# Minibinder variants against a Brevundimonas transcriptional repressor

The target was a transcriptional repressor from Brevundimonas, possibly a single domain of the full protein. Its site combined a helix, neighbouring strands and connecting loops, with mostly hydrophobic side chains and a few charged ones.

Target sequence: MAQLLKANGLLFNAARRDVLCVLLRASAPLDVDTTLAAARSDGSHVSRAAVSRFLNLLTRLGVAEVAARRNARRFFRLKRQTQTISLSCVRENRIIEVRDDALVQAVEHMLYGRGYRLAEGIDFRIEPLAASSDRPKA

Starting minibinder, 72 residues: SYERRRQPLRDRFVELVSQLVDTMERYGAARRGRSPTAPRLKRRIGALMRSMVAVLFGILRLEAEDAAEAAQ

In silico complex, binder last:
Amino acid sequence: MAQLLKANGLLFNAARRDVLCVLLRASAPLDVDTTLAAARSDGSHVSRAAVSRFLNLLTRLGVAEVAARRNARRFFRLKRQTQTISLSCVRENRIIEVRDDALVQAVEHMLYGRGYRLAEGIDFRIEPLAASSDRPKA
Amino acid sequence: SYERRRQPLRDRFVELVSQLVDTMERYGAARRGRSPTAPRLKRRIGALMRSMVAVLFGILRLEAEDAAEAAQ
């Protein structure tokens, strides 16, 4: 996350880190006031104005998105930019992640040139052959 | 180095994704036009995906080799 913000020319400080942590663990989109309350509950000293400005900045950069609007209040969520390329084994309930930021950035760069962006990463579904050779496939 | 050995695999993966995008666009058009080429394009999509998985396993192998060397 910090490297993504530095690549976009952002200064990264403790208050901004605190807000990012709140967004990373959120299970639903948050408005400014809910984000502020969660950050302060974590011990952050961030101001409401700083939260509002940072959420708007993340949205302009495409790191976050406005996922809902209610009565002129905007609700923010990180885009699913946990950009992973992964192999999922459904039978073993296991995911192998290829953690290679340079690879993900190269794929996104190529897609951007074609008018696309990577929405949720890339996941391949796999299964072990040896485990199925001992039992009839259902 | 480890990074130098990984770079060709990254380049290959990006090229495979590029070919996948092209093939999927052609497949969509072939399906809409009910072209007899649609089944061949679908098979090519599967072949591209298998090649992409093979490249990912190559990257993972280099990562495991690097970790083993560092532990020595």
């Amino acid at each position: 996350m910090a490297q993504l913000l530095k690549a976009n020319g952002l200064l990264f400080n403790a208050a901004r880190r605190d807000v990012l942590c709140v967004l990373l663990r959120a299970s639903a989109p948050l408005d400014v006031d809910t984000t502020l309350a969660a950050a302060r509950s974590d011990g952050s000293h961030v101001s409401r104005a700083a939260v509002s400005r940072f959420l708007n900045l993340l949205t302009r950069l495409g790191v976050a998105e406005v996922a809902a609007r209610r009565n002129a209040r905007r609700f923010f969520r990180l885009k699913r930019q946990t950009q992973t390329i992964s192999l999922s084994c459904v039978r073993e309930n296991r995911i192998i992640e290829v953690r290679d930021d340079a690879l993900v950035q190269a794929v996104e760069h190529m897609l951007y040139g074609r008018g696309y962006r990577l929405a949720e990463g890339i996941d391949f579904r796999i299964e072990p052959l040896a485990a199925s050779s001992d039992r009839p496939k259902a | 180095s480890y990074e130098r050995r990984r770079q060709p695999l990254r380049d290959r993966f990006v090229e495979l994704v590029s070919q996948l995008v092209d093939t999927m666009e052609r497949y969509g058009a072939a399906r809409r036009g009910r072209s007899p080429t649609a089944p061949r394009l679908k098979r090519r999509i599967g072949a591209l995906m298998r090649s992409m998985v093979a490249v990912l396993f190559g990257i993972l192998r280099l990562e495991a080799e690097d970790a083993a060397e560092a532990a020595q």

Binding was never measured, and all structures and outcomes described here came from a structure prediction model. The starting design could not be placed reliably on the target, so its contacts were unknown. Each trial was compared with the parent sequence, meaning the best design up to that point. All swaps were in the binder.

## Trial 1. Val14 and Val21

The binder's first helix received alanine in place of Val14 and isoleucine in place of Val21, neither of which had known contacts. The variant scored below the parent sequence and was dropped. Its position on the target was also uncertain, and the effect of shrinking one side chain could not be separated from that of enlarging the other.

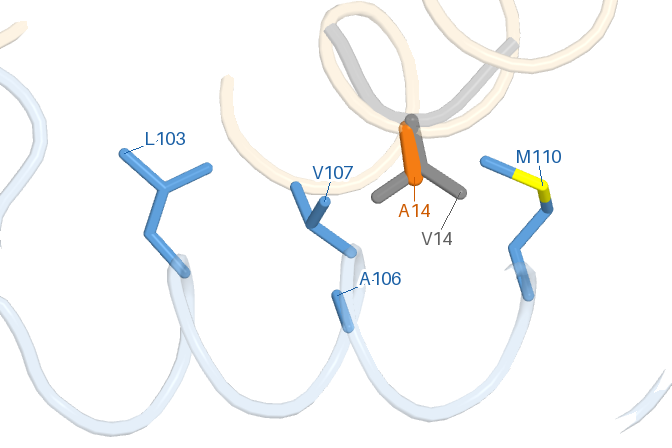
Alanine in place of Val14, with the old side chain gray, the new one orange, and target Leu103, Ala106, Val107 and Met110 blue. Each close-up shows one of several predicted models, with close polar atoms joined by dashes; the text goes by what most predictions agree on, which may be fewer bonds.

## Trial 2. Arg6 and Ser18

This trial put histidine in place of Arg6 and glutamate in place of Ser18, two first-helix residues without assigned partners. The score was essentially unchanged, and the parent sequence stayed. Making the helix less positive did not settle how it met the target.

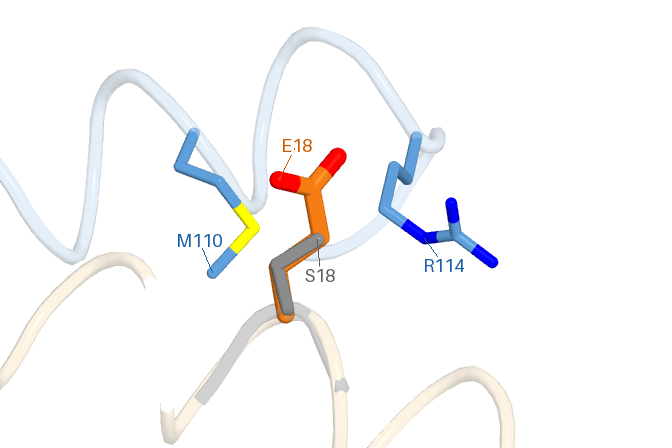
Glutamate in place of Ser18 near target Met110 and Arg114, with the old binder laid onto the new pose.

## Trial 3. Phe13

Tryptophan went in place of Phe13, a first-helix residue whose contacts were undefined. The swap was predicted to impair binding and was not kept. No dependable interface emerged, so it was only a guess that the larger ring system was harder to accommodate.

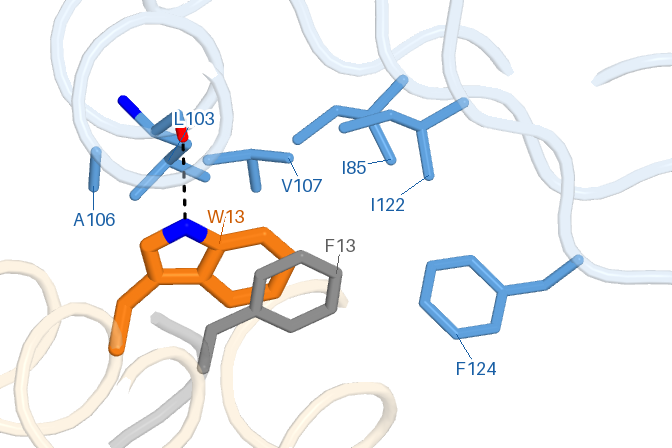
Tryptophan in place of Phe13, among target Ile85, Leu103, Ala106, Val107, Ile122 and Phe124.

## Trial 4. Phe13 and Leu56

Methionine in place of Phe13 was paired with valine in place of Leu56, on the second helix. Neither original residue had established contacts. The pair was inferior by the score and was discarded. Placement remained unclear, though both swaps reduced hydrophobic bulk and either might have cost packing.

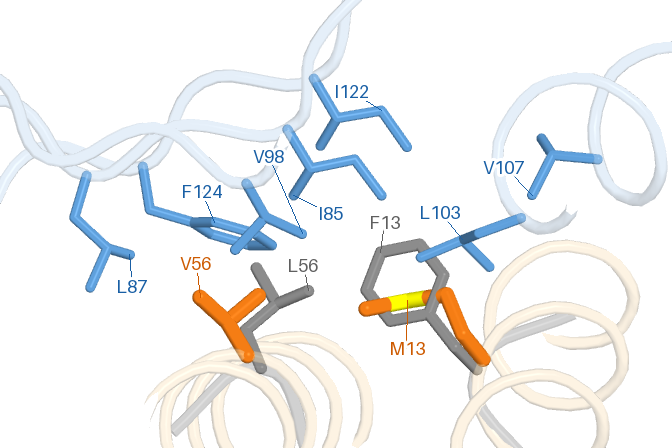
Methionine in place of Phe13 and valine in place of Leu56, with target residues including Ile85, Leu87, Leu103 and Phe124.

## Trial 5. Arg10 and Val17

The first helix took lysine in place of Arg10 and phenylalanine in place of Val17, both with unknown partners. The result was a predicted loss, leaving the parent sequence in place. Lysine preserved the charge and phenylalanine added bulk, but there were no trustworthy contacts, and neither swap could be singled out.

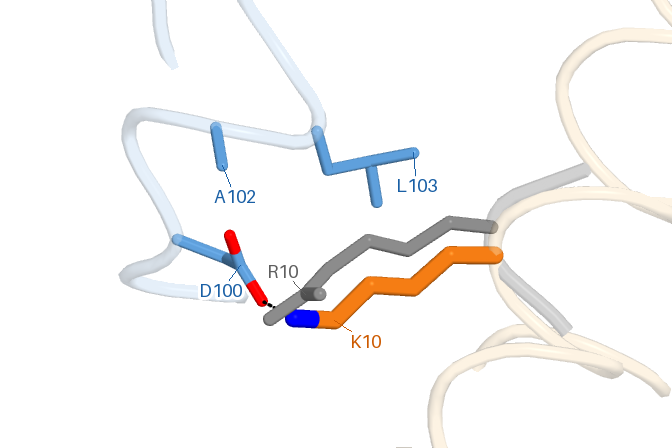
Lysine in place of Arg10, beside target Asp100, Ala102 and Leu103.

## Trial 6. Arg10

Phenylalanine was tried alone in place of Arg10, whose contacts were unresolved. It scored below the parent sequence and was set aside. The complex stayed poorly defined, but the loss suggested that arginine offered something a nonpolar ring lacked, perhaps charge or hydrogen bonding.

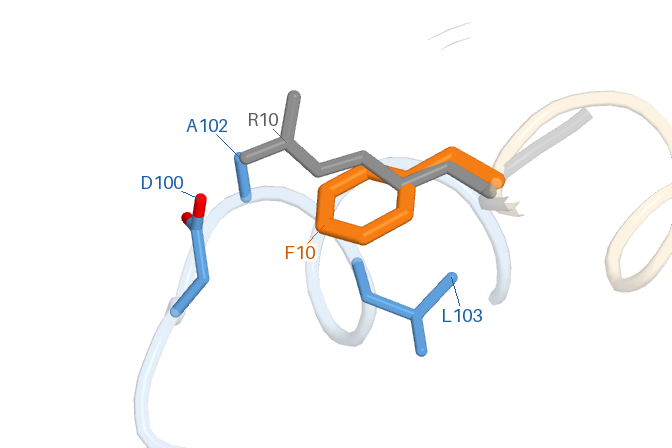
Phenylalanine in place of Arg10, beside target Asp100, Ala102 and Leu103.

## Trial 7. Arg10 and Phe13

Phenylalanine in place of Arg10 was combined with aspartate in place of Phe13, again with no contacts known beforehand. The combination was predicted to be damaging and was rejected. Its modelled position was unreliable. Aspartate is a poor helix former and may have contributed, although the swap at position 10 had already lowered the score alone.

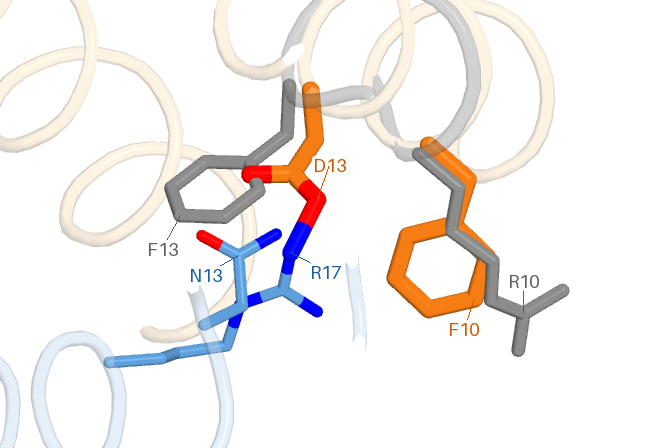
Aspartate in place of Phe13 and phenylalanine in place of Arg10, with the target's Asn13 and Arg17 drawn and the old binder laid onto the new pose.

## Trial 8. Arg10

Tyrosine went in place of Arg10, which had no identified partner. This variant was inferior by the score and was not retained. No clear interface appeared, and adding a hydroxyl to the ring was apparently not enough to stand in for arginine's charged guanidinium group.

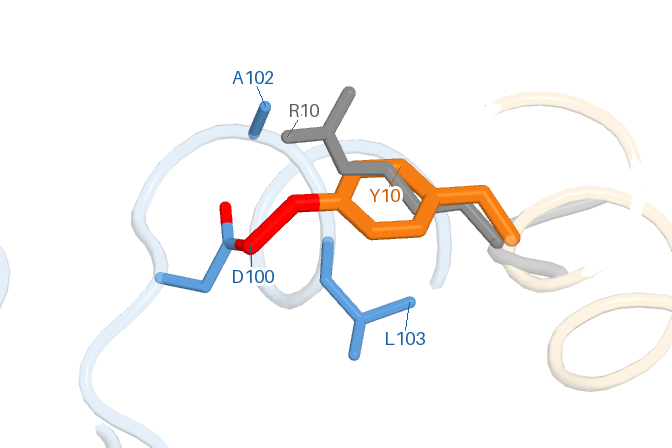
Tyrosine in place of Arg10, beside target Asp100, Ala102 and Leu103.

## Trial 9. Met49

The second helix received isoleucine in place of Met49, whose contacts were unknown. The swap was predicted to be tolerated, scoring about level with the parent sequence, and was not carried forward. In this model Ile49 lay against Phe124 on a target strand. Exchanging similarly sized hydrophobic side chains probably changed the chemistry too little to matter.

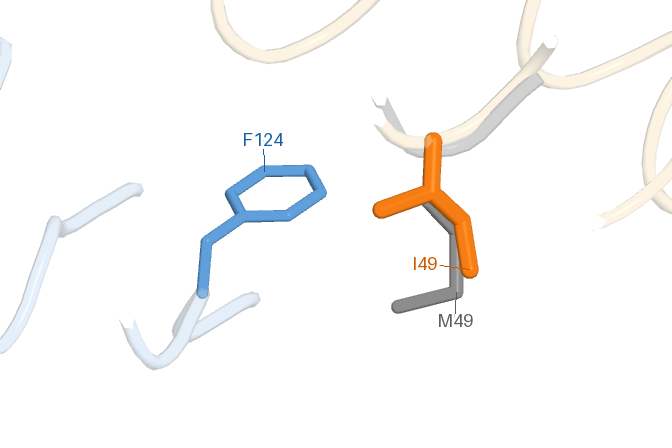
Isoleucine in place of Met49, next to target Phe124.

## Trial 10. Arg10

Methionine was put in place of Arg10, still without defined contacts in the parent sequence. It was predicted to impair binding and was dropped. The variant could not be positioned with confidence, but the result hinted that a long, flexible side chain was not sufficient here.

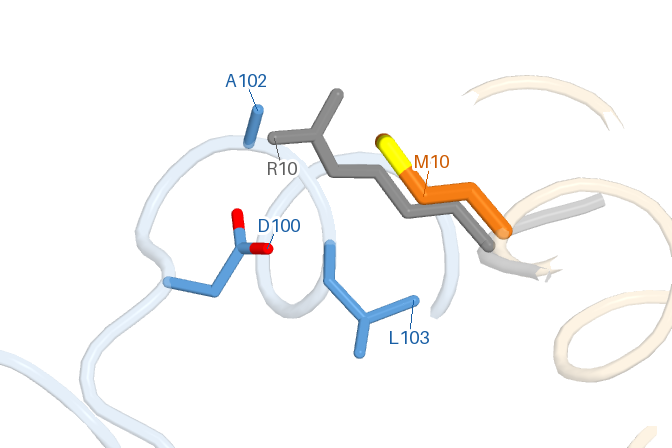
Methionine in place of Arg10, beside target Asp100, Ala102 and Leu103.

## Trial 11. Val17

Alanine went in place of Val17, midway along the first helix and with no known partner. The variant scored far above the parent sequence and replaced it. The binder now took a defined position, with Ala17 just grazing Met110 on the target helix. So light a contact could hardly explain the gain. More likely, valine's branching next to the backbone had hindered the fit or the helix itself, and alanine relieved this.

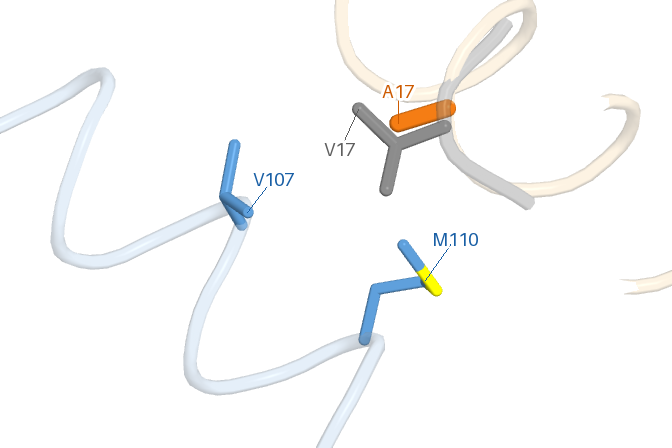
Alanine in place of Val17, near target Val107 and Met110.

## Trial 12. Met49

With Ala17 carried forward, lysine was put in place of Met49, which rested against target Phe124. A large predicted gain followed, making this the new parent sequence. Lys49 lay against the same ring, so the contacts did not explain the difference. Possibly lysine's hydrocarbon stretch preserved the packing while its charged tip suited a partly exposed position.

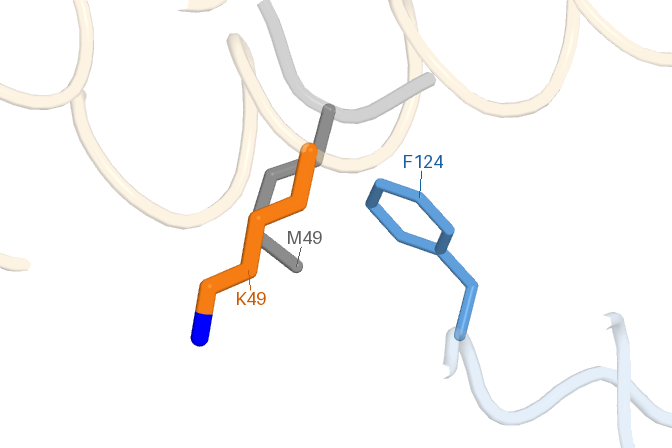
Lysine in place of Met49, next to target Phe124.

## Trial 13. Lys49

Tryptophan was tried in place of Lys49, the neighbour of target Phe124. The variant was far inferior by the score, and lysine stayed. Trp49 touched both Phe124 and Arg125 of the target, while binder Arg6 lost its packing against target Asp100. The bulky ring may have shifted the binder, gaining local contact at the expense of the overall fit.

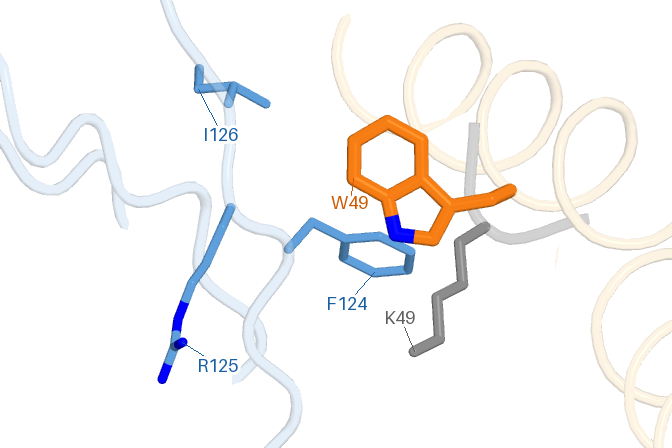
Tryptophan in place of Lys49, with target Phe124, Arg125 and Ile126.

## Trial 14. Arg6 and Ala17

This trial put valine in place of Arg6 and methionine in place of Ala17. Arg6 had packed against target Asp100 and formed a salt bridge with it, while Ala17 had only brushed target Met110. The pair was predicted to improve binding, and both swaps entered the parent sequence.

Met17 nestled against target Val107, Met110 and Ile122. Val6 kept only marginal contact with Asp100, and binder Ser18 lost a hydrogen bond to target Arg114. Methionine, unbranched like alanine but longer, plausibly filled a hydrophobic space well enough to outweigh those losses, although neither swap was tested alone.

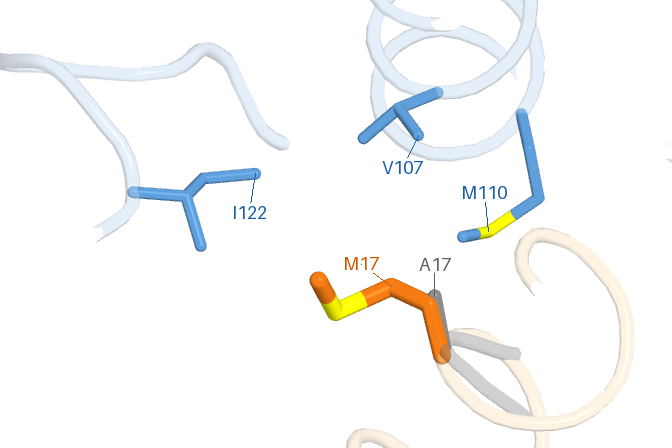
Methionine in place of Ala17, among target Val107, Met110 and Ile122.

## Trial 15. Ser18

Aspartate went in place of Ser18, which sat against target Met110. The score hardly moved, so serine was retained. Asp18 kept that contact and formed a salt bridge with target Arg114, but binder Asp22 lost its own bridge to the same arginine. One charge pair seemed simply to have replaced another.

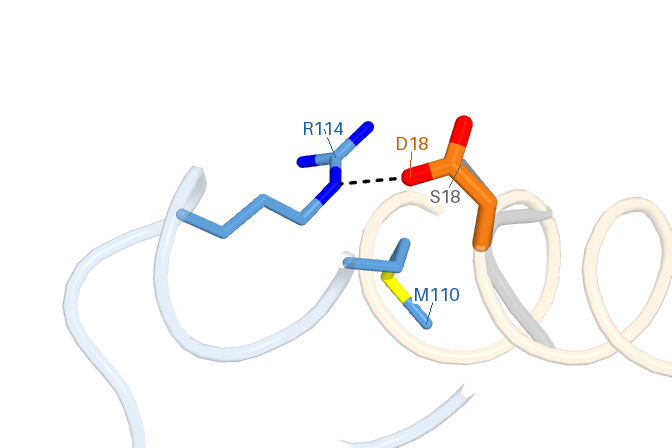
Aspartate in place of Ser18, with target Met110 and Arg114.

## Trial 16. Thr37

The second helix took serine in place of Thr37, which made no consistent contact with the target. The swap was predicted to be neutral and was not adopted. Ser37 likewise had no steady partner, the probable reason it mattered little. Binder Ser18 regained its hydrogen bond to target Arg114 without evident benefit.

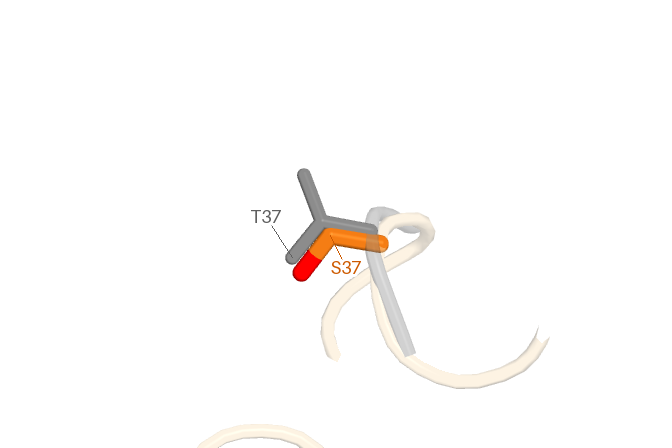
Serine in place of Thr37, with no target residue near enough to be drawn.

## Trial 17. Phe13

Valine was put in place of Phe13, whose ring now lay against target Ile85, Leu103, Val107 and Phe124. The outcome was a predicted loss, and phenylalanine stayed. Val13 reached only Leu103, and binder Leu56 lost contact with target Leu87, although the hydrogen bond from binder Ser18 to target Arg114 returned. Valine was probably too short to span the space between the target's helix and strands.

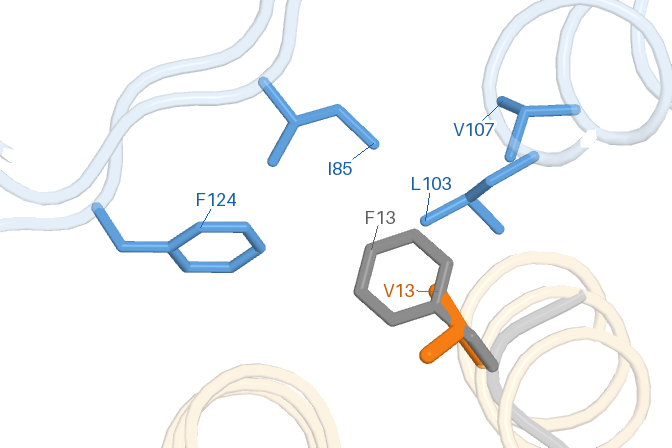
Valine in place of Phe13, among target Ile85, Leu103, Val107 and Phe124.

## The best design

The best design came from trial 14, with valine in place of Arg6, methionine in place of Val17 and lysine in place of Met49. It scored far above the start, and its interface was predicted with confidence.

Final sequence: SYERRVQPLRDRFVELMSQLVDTMERYGAARRGRSPTAPRLKRRIGALKRSMVAVLFGILRLEAEDAAEAAQ

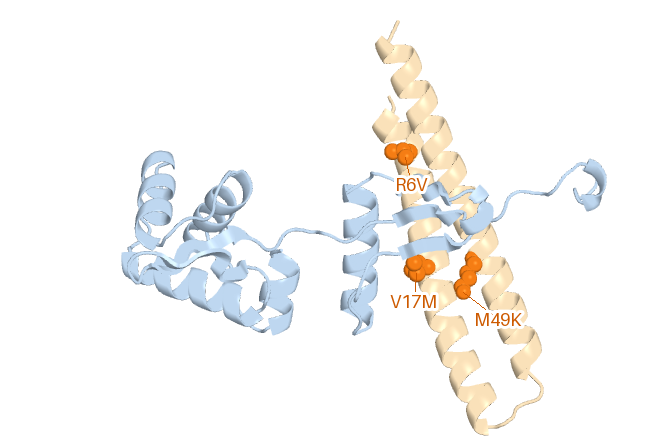
The whole final complex, with the target pale blue, the binder pale orange and side chains that differ from the start as orange spheres.

## What this target wants from a binder

The predictions favored a hydrophobic core supplied by two binder helices. On the first, Phe13 and Met17 each reached both helix and strand residues of the target, while Val14 met target Ala106 and Met110. Position 13 did best with phenylalanine, and position 17 with an unbranched, helix-friendly side chain. On the second helix, Met52, Val53, Leu56, Phe57 and Leu60 together covered target Ile85, Leu87, Ile96, Val98 and Phe124. Lysine was the preferred residue at position 49, beside Phe124.

Charge pairs flanked this core in the model. Binder Arg10 formed a salt bridge with target Asp100, which may explain why every variant replacing it lost ground. Binder Asp22 and Glu25 paired with target Arg114, and Glu25 also hydrogen-bonded to target Tyr116, with binder Val21 lying against both of those target residues.

The predictions argued against uncharged replacements for Arg10, tryptophan or valine at position 13, valine at position 17 and tryptophan at position 49. They showed no advantage in adding another acidic side chain at position 18.